The target is a transglutaminase-like domain-containing protein.

Target sequence: MTFVRYHVRHETLYQYDQVVGESHHLLRLTPRALPWQKNLEHHLAISPEPSARRSFLDCFGNQITKIHFTADHEYLEIISEFWVELRKRPKPSAAAAKISWETVRDSLRYSADRKFSSDHLQATAFRFVSTNVPIDSQYAAYAREAFLPGRPLVEAADALMRMIHRDFHFDATATETSTPVEQAFKARRGVCQDFSHIMIACLRSVGLAARYMSGYILTHPPEGKERLVGADATHAWVAVFVPDFGWLELDPTNALRPDLEHITLGWGRDFSDTTPMRGVLLGGGDHEPEIAVTVVPEEEFASLYSDGETYLEEISP

Starting minibinder sequence: MITAEEFRRRIDAFEAPFRDEFGNSITAKEALESMQGDDFDLDDDFDLSDIDEDFLDFLLDFLFGD

Backbone model:
Amino acid sequence: MTFVRYHVRHETLYQYDQVVGESHHLLRLTPRALPWQKNLEHHLAISPEPSARRSFLDCFGNQITKIHFTADHEYLEIISEFWVELRKRPKPSAAAAKISWETVRDSLRYSADRKFSSDHLQATAFRFVSTNVPIDSQYAAYAREAFLPGRPLVEAADALMRMIHRDFHFDATATETSTPVEQAFKARRGVCQDFSHIMIACLRSVGLAARYMSGYILTHPPEGKERLVGADATHAWVAVFVPDFGWLELDPTNALRPDLEHITLGWGRDFSDTTPMRGVLLGGGDHEPEIAVTVVPEEEFASLYSDGETYLEEISP
Amino acid sequence: MITAEEFRRRIDAFEAPFRDEFGNSITAKEALESMQGDDFDLDDDFDLSDIDEDFLDFLLDFLFGD
């Protein structure tokens, strides 16, 4: 199989309990292109029509869409929709897979007098404290079981991923988007965002470059059941820099290497660089967005969407 | 017209009626930093021209109160 093809529909609905008089939003809902990911026919629909809309790239190369509303509104609906072709991700060469983690660490520290490749310069930005990711001896101490002396980085990162999957319990009720990494780490509970931040904290605390990956993951219906609209998820995972290869992706939530079921939206230092939506609003009252993600294999698309539009079924009686 | 230092002082003192995308109350400082990204720091030197024009105009309308 040379590739798989999916349709992605990501719906976000705000139903405000008070009128919003003016608001500004930043959207990070345009998927990145990669050698193994080709996005087709991306459409970003916004209702009601904003007063202003423009796009630009951030310093990581993610597209940000800025919208501004100056008219009163009681709802905001955002639909991102595209086709994507995925191919298998590359694997490190035998030589790259043997590079010790200390060798990589040291190459990232001693870069002051070298001519740098573009990849090396990008990697150095991902070694430091970021808004949601601390560097501290407690994370280095946790990682020590994986980062044994002389161990290849590829093996050590894989071991760390499996340790986090083993030691942390997935619990959507234990944390919120704003929960500090230290709190999730102590509780040994969280969601994919928390596990990704913890893994990145561990990697940076032992001197490695790691970045936060944001996107979508295909889910599988139970045996004998049909695929449901809205049953898929936004997802987060990790990439660690491996010289002579690039960014090795790891999913600590699922203890696997992302491949044909992970669709990349974008990346950054942590969640704050990849937040799908940010807003500053006048009004709106207390509100919580309703979100539905549908990732459907090409061959199932027609039967899933037999009569057209997809809705957030949980909202409409 | 307004200096960066006077702008910072007013932002720090203003009890803003702003909410984020989850309905949480946020300060004017948090709102500004949210819309400029993590590399912007109100407590550091900055130029007002570094702030998105539409968002700056929005904040100035609140700070100067007409």

Every structure here is predicted, and every binding outcome is computed from those structures rather than measured.

What happens when the binder has methionine in place of Phe22, a loop residue resting against the target's Pro289?

Predicted binding is about the same, so the starting design remains the incumbent, the best design so far. Methionine also lies against Pro289, which suggests that this contact does not require an aromatic ring.

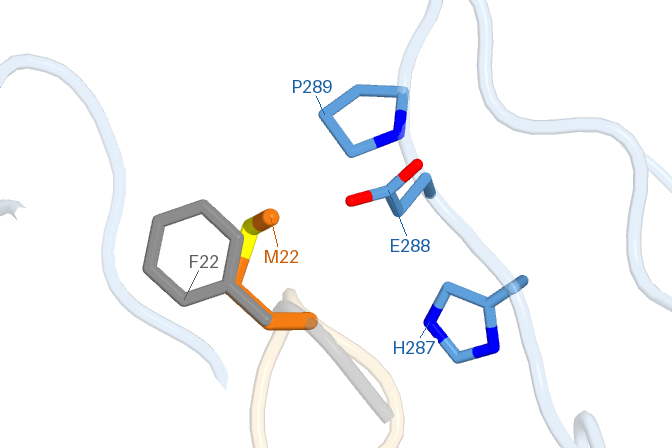
Methionine (orange) in place of binder Phe22 (gray), with target His287, Glu288 and Pro289 in blue. Throughout, dashed lines are the polar contacts of just the one model drawn; the text follows the consensus of the predictions, so the two can differ.

How does the binder fare with leucine in place of Met35, which reaches from helix 2 to target His24, His25, Leu26 and Val280?

This variant is inferior by the score and is dropped. Leucine keeps the other contacts but misses His25. Both residues are hydrophobic, so methionine's longer, unbranched chain probably fits this surface better.

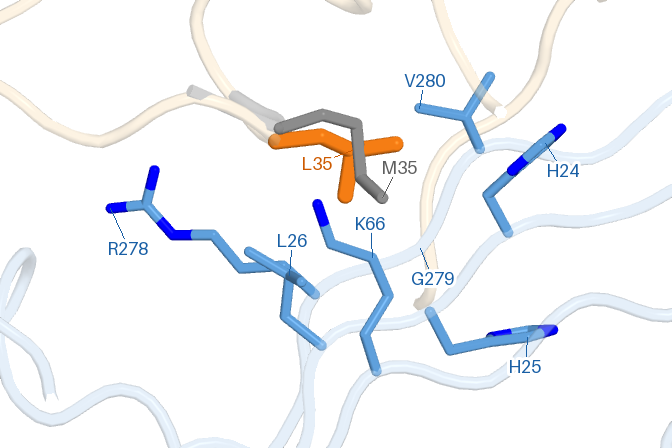
Leucine in place of Met35, near target His24, His25, Leu26 and Val280.

What about serine in place of Glu21, isoleucine in place of Ala31, arginine in place of Glu33 and proline in place of Phe58? Loop residue Glu21 touches target Tyr14, Met277 and Arg278 and hydrogen-bonds to Gly279 and His287. In helix 2, Ala31 meets target Val280, while Glu33 has no steady partner. Phe58, in helix 3, covers target Glu22, His24 and Leu282.

Predicted binding is far weaker, and the variant cannot be placed reliably on the target. Proline may disrupt helix 3 while removing a broad contact, though the other mutations could share the blame.

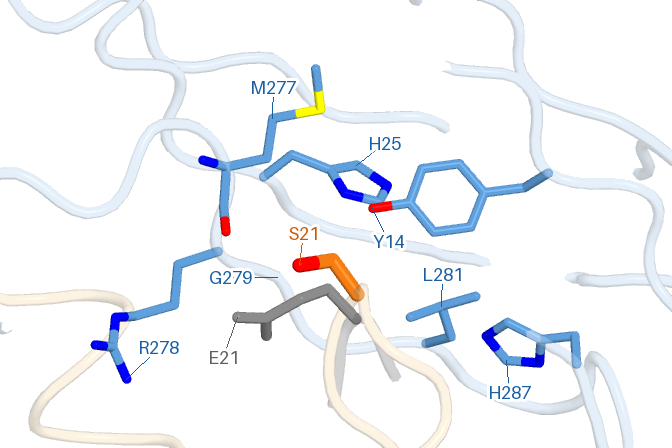
Serine in place of Glu21, near target Tyr14, Arg278, Gly279 and His287.

What follows from arginine in place of Asp20, glutamate in place of Asp54, tyrosine in place of Phe55 and isoleucine in place of Phe58? Both aspartates only graze the target. In helix 3, Phe55 sits against target His24 and Val280, and Phe58 against Glu22, His24 and Leu282.

The variant is far inferior by the score, with no dependable binding pose. Altering both phenylalanines plausibly spoils the helix's hydrophobic face, but no mutation is tested alone.

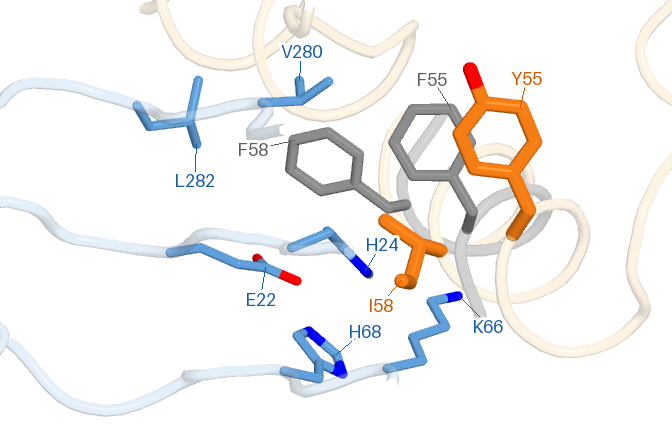
Isoleucine in place of Phe58 and tyrosine in place of Phe55, overlaid on the incumbent's pose near target His24, Val280 and Leu282.

How do glutamate in place of Gly23, valine in place of Asp39, glutamate in place of Asp52 and valine in place of Phe55 affect the binder? Gly23's backbone hydrogen-bonds to target His287. Loop residues Asp39 and Asp52 form salt bridges, the former with target Arg269 and the latter with Arg54 and Lys66. Phe55 contacts target His24 and Val280.

They leave predicted binding much weaker and the pose uncertain. Valine can neither form a salt bridge nor fill the space of a phenyl ring, and either loss could contribute.

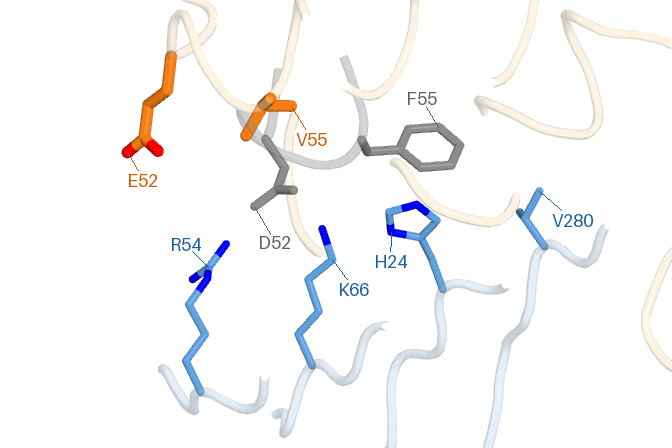
Glutamate in place of Asp52 and valine in place of Phe55, overlaid on the incumbent's pose near target His24, Arg54, Lys66 and Val280.

What if the binder has asparagine in place of Phe18, proline in place of Phe22, glutamate in place of Asp39 and tyrosine in place of Phe58? Loop residue Phe18 lies on target Val280 and Leu282. The others meet, respectively, target Pro289, Arg269, and the patch of Glu22, His24 and Leu282.

By the score this is far inferior, and no trustworthy pose emerges. A small polar asparagine seems poorly suited to valine and leucine, although its effect cannot be separated from the rest.

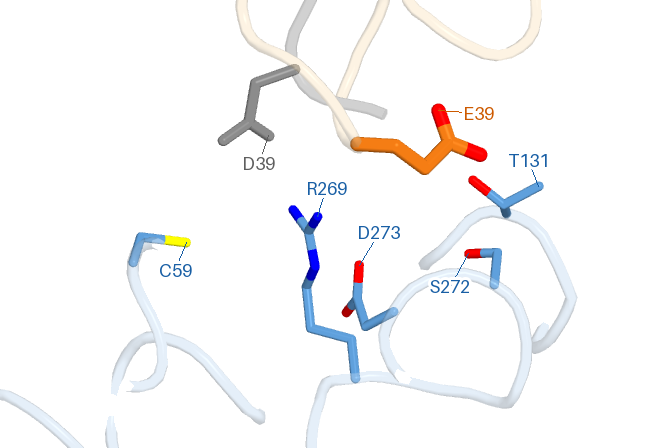
Glutamate in place of Asp39, overlaid on the incumbent's pose near target Thr131, Arg269 and Ser272.

What comes of asparagine in place of Pro17, glutamate in place of Ser34, asparagine in place of Met35 and lysine in place of Phe58? Pro17 brushes target Leu281 and Leu282, and Ser34's backbone hydrogen-bonds to target Arg278. Met35 and Phe58 cover target strand residues including His24, Val280 and Leu282.

Predicted binding is far weaker, with the binder's placement unresolved. One likely cost is putting polar or charged groups where hydrophobic side chains shield the strands from water.

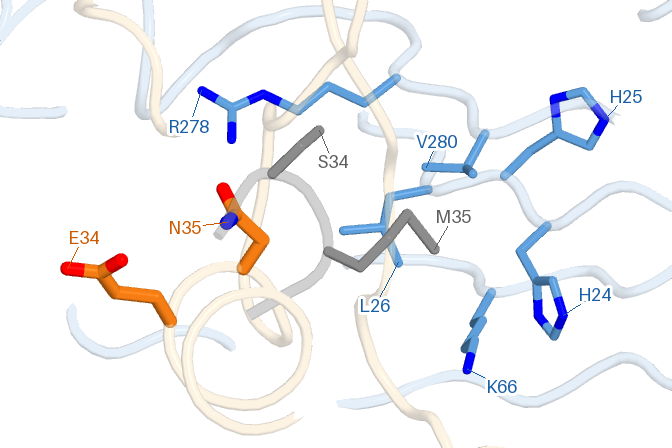
Asparagine in place of Met35 and glutamate in place of Ser34, overlaid on the incumbent's pose near target His24, Leu26, Arg278 and Val280.

What is the effect of arginine in place of Asp61, a helix 3 residue with no steady target contact?

The variant is superior by the score and becomes the incumbent. Arg61 forms a salt bridge with target Glu22, and elsewhere binder Asp38 gains one with target Arg269. The benefit probably comes from exchanging a short acid for a long, positive side chain that can reach the glutamate.

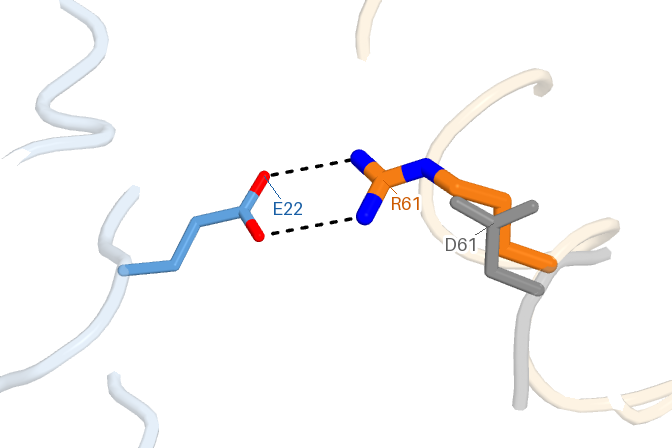
Arginine in place of Asp61, with target Glu22.

How does this incumbent respond to arginine in place of Glu33, valine in place of Ser34, serine in place of Asp54 and asparagine in place of Asp66? Ser34 now only skims target Leu26, Arg278 and Val280, and Asp54 skims target His24. The other two have no regular partners.

Predicted binding is stronger, and all four mutations are carried forward. Val34 nestles against target Arg278, Gly279 and Val280, Ser54 hydrogen-bonds to target Lys66, and Arg33 and Asn66 stay unengaged. Binder Glu21 gains a salt bridge to target Arg278, Met35 trades target His25 for Lys66, and Asp38 shifts from target Arg269 to Thr131. Valine's added packing is a plausible contributor, though it is not isolated.

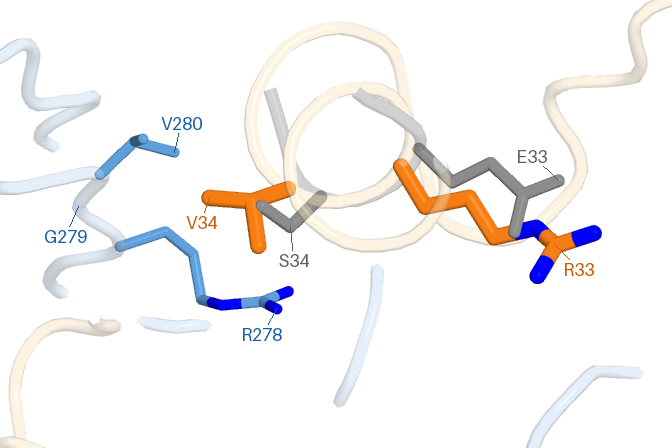
Valine in place of Ser34 and arginine in place of Glu33, with target Arg278, Gly279 and Val280.

What about four loop mutations: asparagine in place of Asp20, serine in place of both Phe22 and Gly23, and proline in place of Asp52? Asp20 and Gly23 lightly touch the target around His287, Phe22 meets target Pro289, and Asp52 pairs with target Arg54 and Lys66.

The result is far inferior by the score and lacks a reliable pose. Losing Asp52's charge may matter, as may changing the backbone shapes available to the loops.

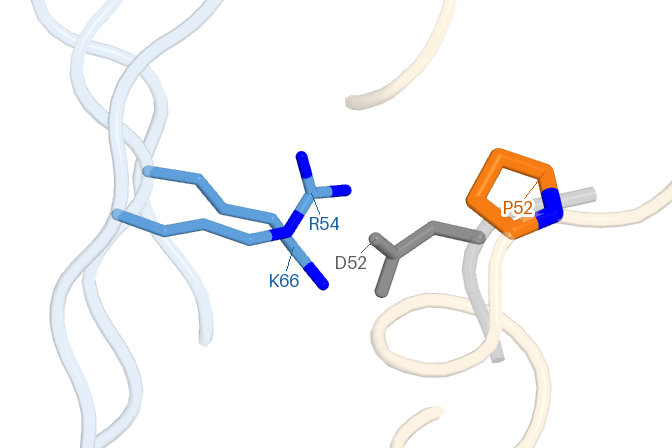
Proline in place of Asp52, overlaid on the incumbent's pose near target Arg54 and Lys66.

How does histidine in place of Phe22, the loop residue against target Pro289, compare with the incumbent?

The two are about level by the score, so phenylalanine stays. His22 hydrogen-bonds to target Glu288 instead of leaning on Pro289, perhaps trading one modest interaction for another.

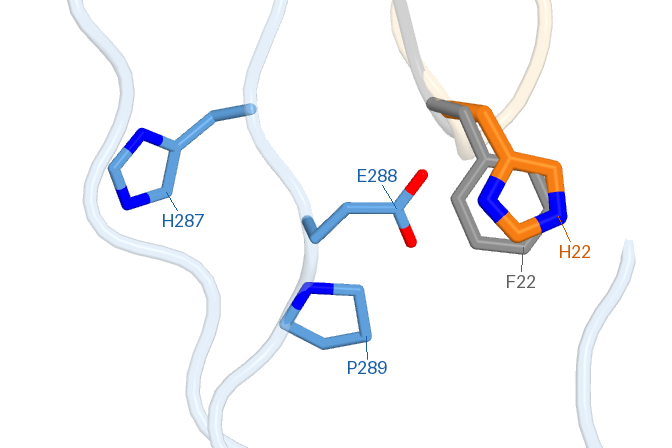
Histidine in place of Phe22, with target His287, Glu288 and Pro289.

What follows from valine in place of Ile2, glycine in place of Ala16, arginine in place of Asn24 and valine in place of Lys29? Lys29 is in helix 2, the rest are in loops, and none steadily contacts the target.

Predicted binding is stronger, making this variant the incumbent. The new residues also lack steady contacts, but binder Glu21 gains a backbone-to-backbone hydrogen bond with target Gly279. An indirect effect on loop shape is possible, since the mutated residues' own contacts do not explain the gain.

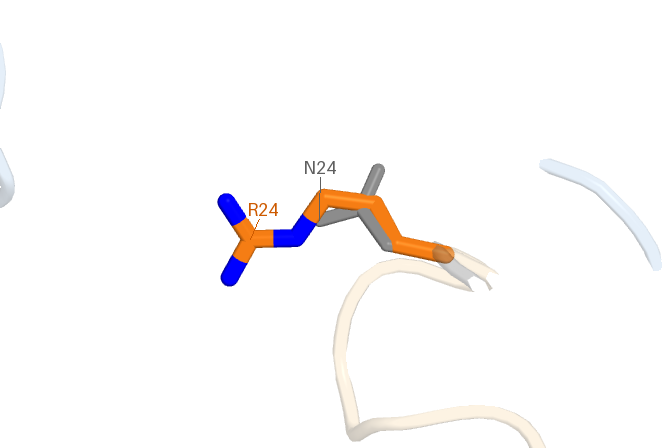
Arginine in place of Asn24, with no target residue near enough to draw.

What happens with arginine in place of Phe18, glutamate in place of Asp20, asparagine in place of Asp39 and isoleucine in place of Phe58? Together the phenylalanines cover target Glu22, His24, Val280 and Leu282. Asp20 grazes the target near Leu281, and Asp39 pairs with target Arg269.

This variant is far inferior by the score, and its pose is uncertain. Charge on a hydrophobic patch, a smaller side chain at binder position 58 and a lost salt bridge are all possible causes.

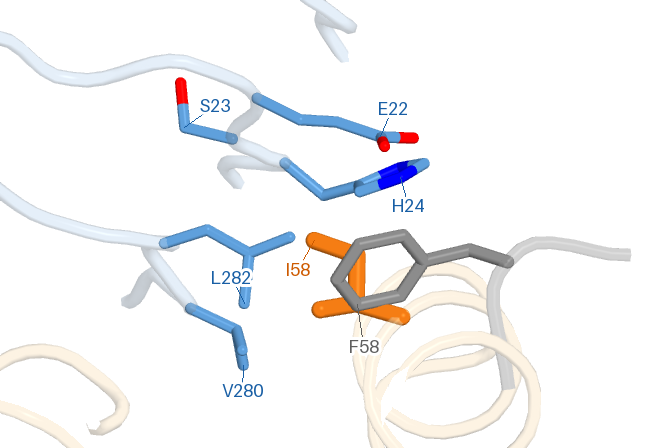
Isoleucine in place of Phe58, near target Glu22, His24, Val280 and Leu282.

How does the binder fare with serine in place of Asp38, tyrosine in place of both Asp52 and Phe55, and histidine in place of Ser54? Asp38 now touches target Thr131 and pairs with Arg278, while Asp52 pairs with target Arg54 and Lys66. Ser54 only brushes target His24 and His68, and Phe55 meets target His24 and Val280.

Predicted binding is far weaker. Ser38 and Tyr52 hold no steady contacts. His54 rests on target His68, and Tyr55 keeps target His24 but leaves Val280, hydrogen-bonding to Lys66. Binder Glu21 loses its backbone pairing with target Gly279, and Met35 loses target Leu26 while gaining a backbone bond to Lys66. The new contacts apparently cannot repay the lost salt bridges and hydrophobic packing.

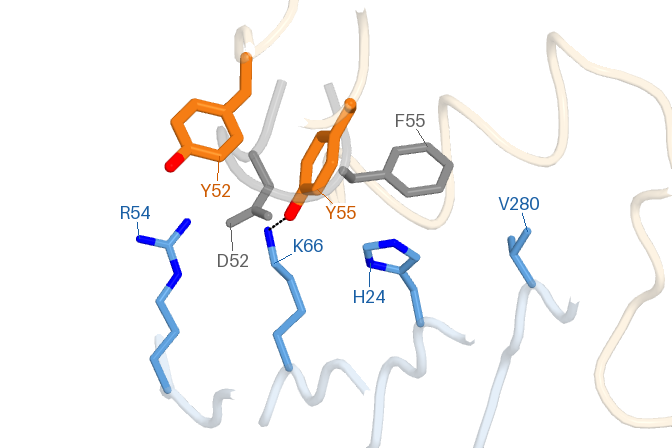
Tyrosine in place of both Phe55 and Asp52, with target His24, Arg54, Lys66 and Val280.

What if the loops carry threonine in place of Arg19, asparagine in place of both Gly23 and Asp38, and glutamate in place of Asp52? Arg19 pairs backbone to backbone with target Leu281, and Gly23 skims target Gly285, Asp286 and His287. Asp38 bridges to target Arg278, and Asp52 to target Arg54 and Lys66.

The variant is inferior by the score. Thr19 keeps the backbone pairing and adds a bond to Leu281, Asn23 hydrogen-bonds to target Gly285 and Asp286, and Glu52 preserves the salt bridges. Asn38 still touches target Thr131 but loses the bridge to Arg278. That loss, or the loss of glycine's flexibility, may outweigh the added bonds.

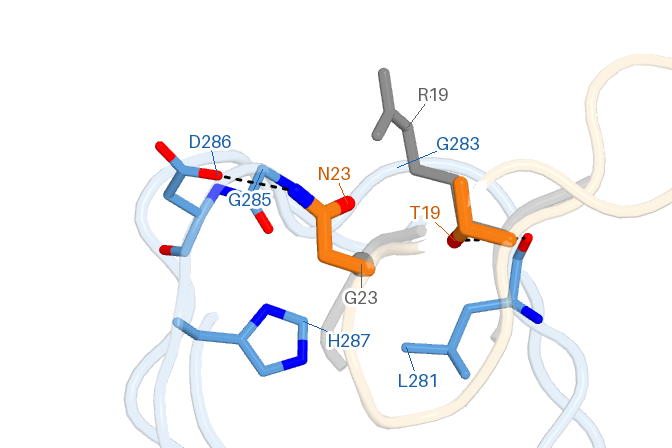
Threonine in place of Arg19 and asparagine in place of Gly23, near target Leu281, Gly285, Asp286 and His287.

What comes of valine in place of both Arg19 and Met35, tyrosine in place of Val34 and histidine in place of Phe55? Arg19 bonds to the backbone of target Leu281. The other three surround target Val280, between them also reaching His24, Leu26, Arg278 and Gly279.

Predicted binding is much weaker, without a convincing pose. Bulkier tyrosine, shorter valine and more polar histidine may together upset the fit around Val280.

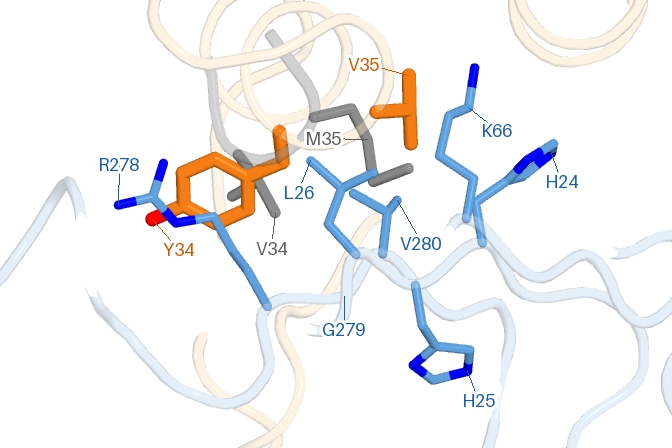
Tyrosine in place of Val34 and valine in place of Met35, near target His24, Leu26, Arg278 and Val280.

What is the effect of tyrosine in place of both Phe18 and Phe58, histidine in place of Glu21 and valine in place of Phe55? The phenylalanines cover target Glu22, His24, Val280 and Leu282. Glu21 pairs with target Arg278 and hydrogen-bonds to Gly279 and His287.

The variant is far inferior by the score and cannot be positioned with confidence. Removing Glu21's negative charge, shrinking one hydrophobic contact and adding hydroxyls to the others could each contribute.

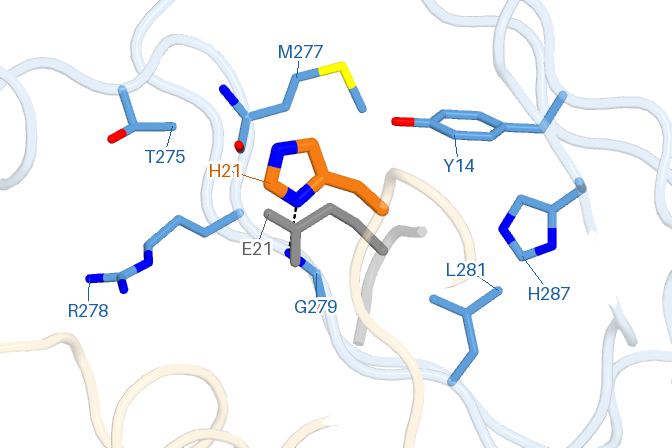
Histidine in place of Glu21, near target Tyr14, Arg278, Gly279 and His287.

The best design overall is the standing incumbent, which carries the new residues Val2, Gly16, Arg24, Val29, Arg33, Val34, Ser54, Arg61 and Asn66. Its predicted binding is far stronger than the starting design's, and its interface is modelled with confidence.

Final sequence: MVTAEEFRRRIDAFEGPFRDEFGRSITAVEALRVMQGDDFDLDDDFDLSDIDESFLDFLLRFLFGN

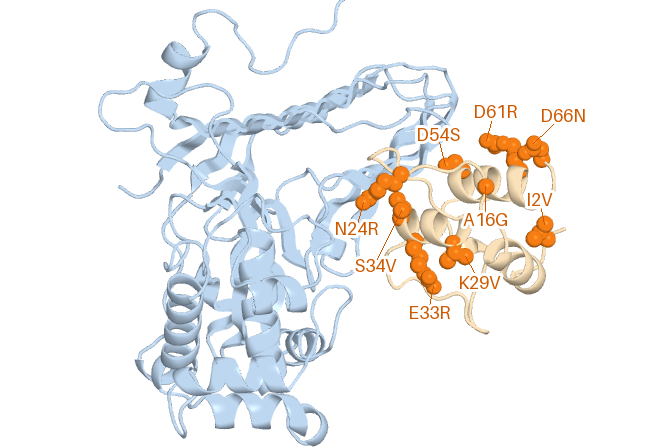
The final complex, with the target pale blue, the binder pale orange and side chains that differ from the start as orange spheres.

The predictions favor hydrophobic cover for the target's strands around His24, Leu26, Val280 and Leu282. The binder supplies it with phenylalanines at 18, 55, 58 and 62, compact Pro17, Ala31 and Val34, and Met35, where methionine outperforms leucine. Every variant altering Phe18, Phe55 or Phe58 has far weaker predicted binding, although each also carries other mutations.

Around that patch, the predictions favor complementary charges: binder Glu21 and Asp38 for target Arg278, binder Asp39 for target Arg269, an acid at binder position 52 for target Arg54 and Lys66, and binder Arg61 for target Glu22. Only the last pairing is supported by a single mutation. They also favor a loop that lets binder Arg19 and Glu21 pair with the backbone of target Leu281 and Gly279, while binder position 22 accepts phenylalanine, methionine or histidine about equally. The changes to avoid, judging mostly from combined mutations, are shrinking the central hydrophobic side chains, making them polar, introducing prolines at the interface and giving up salt bridges for peripheral hydrogen bonds.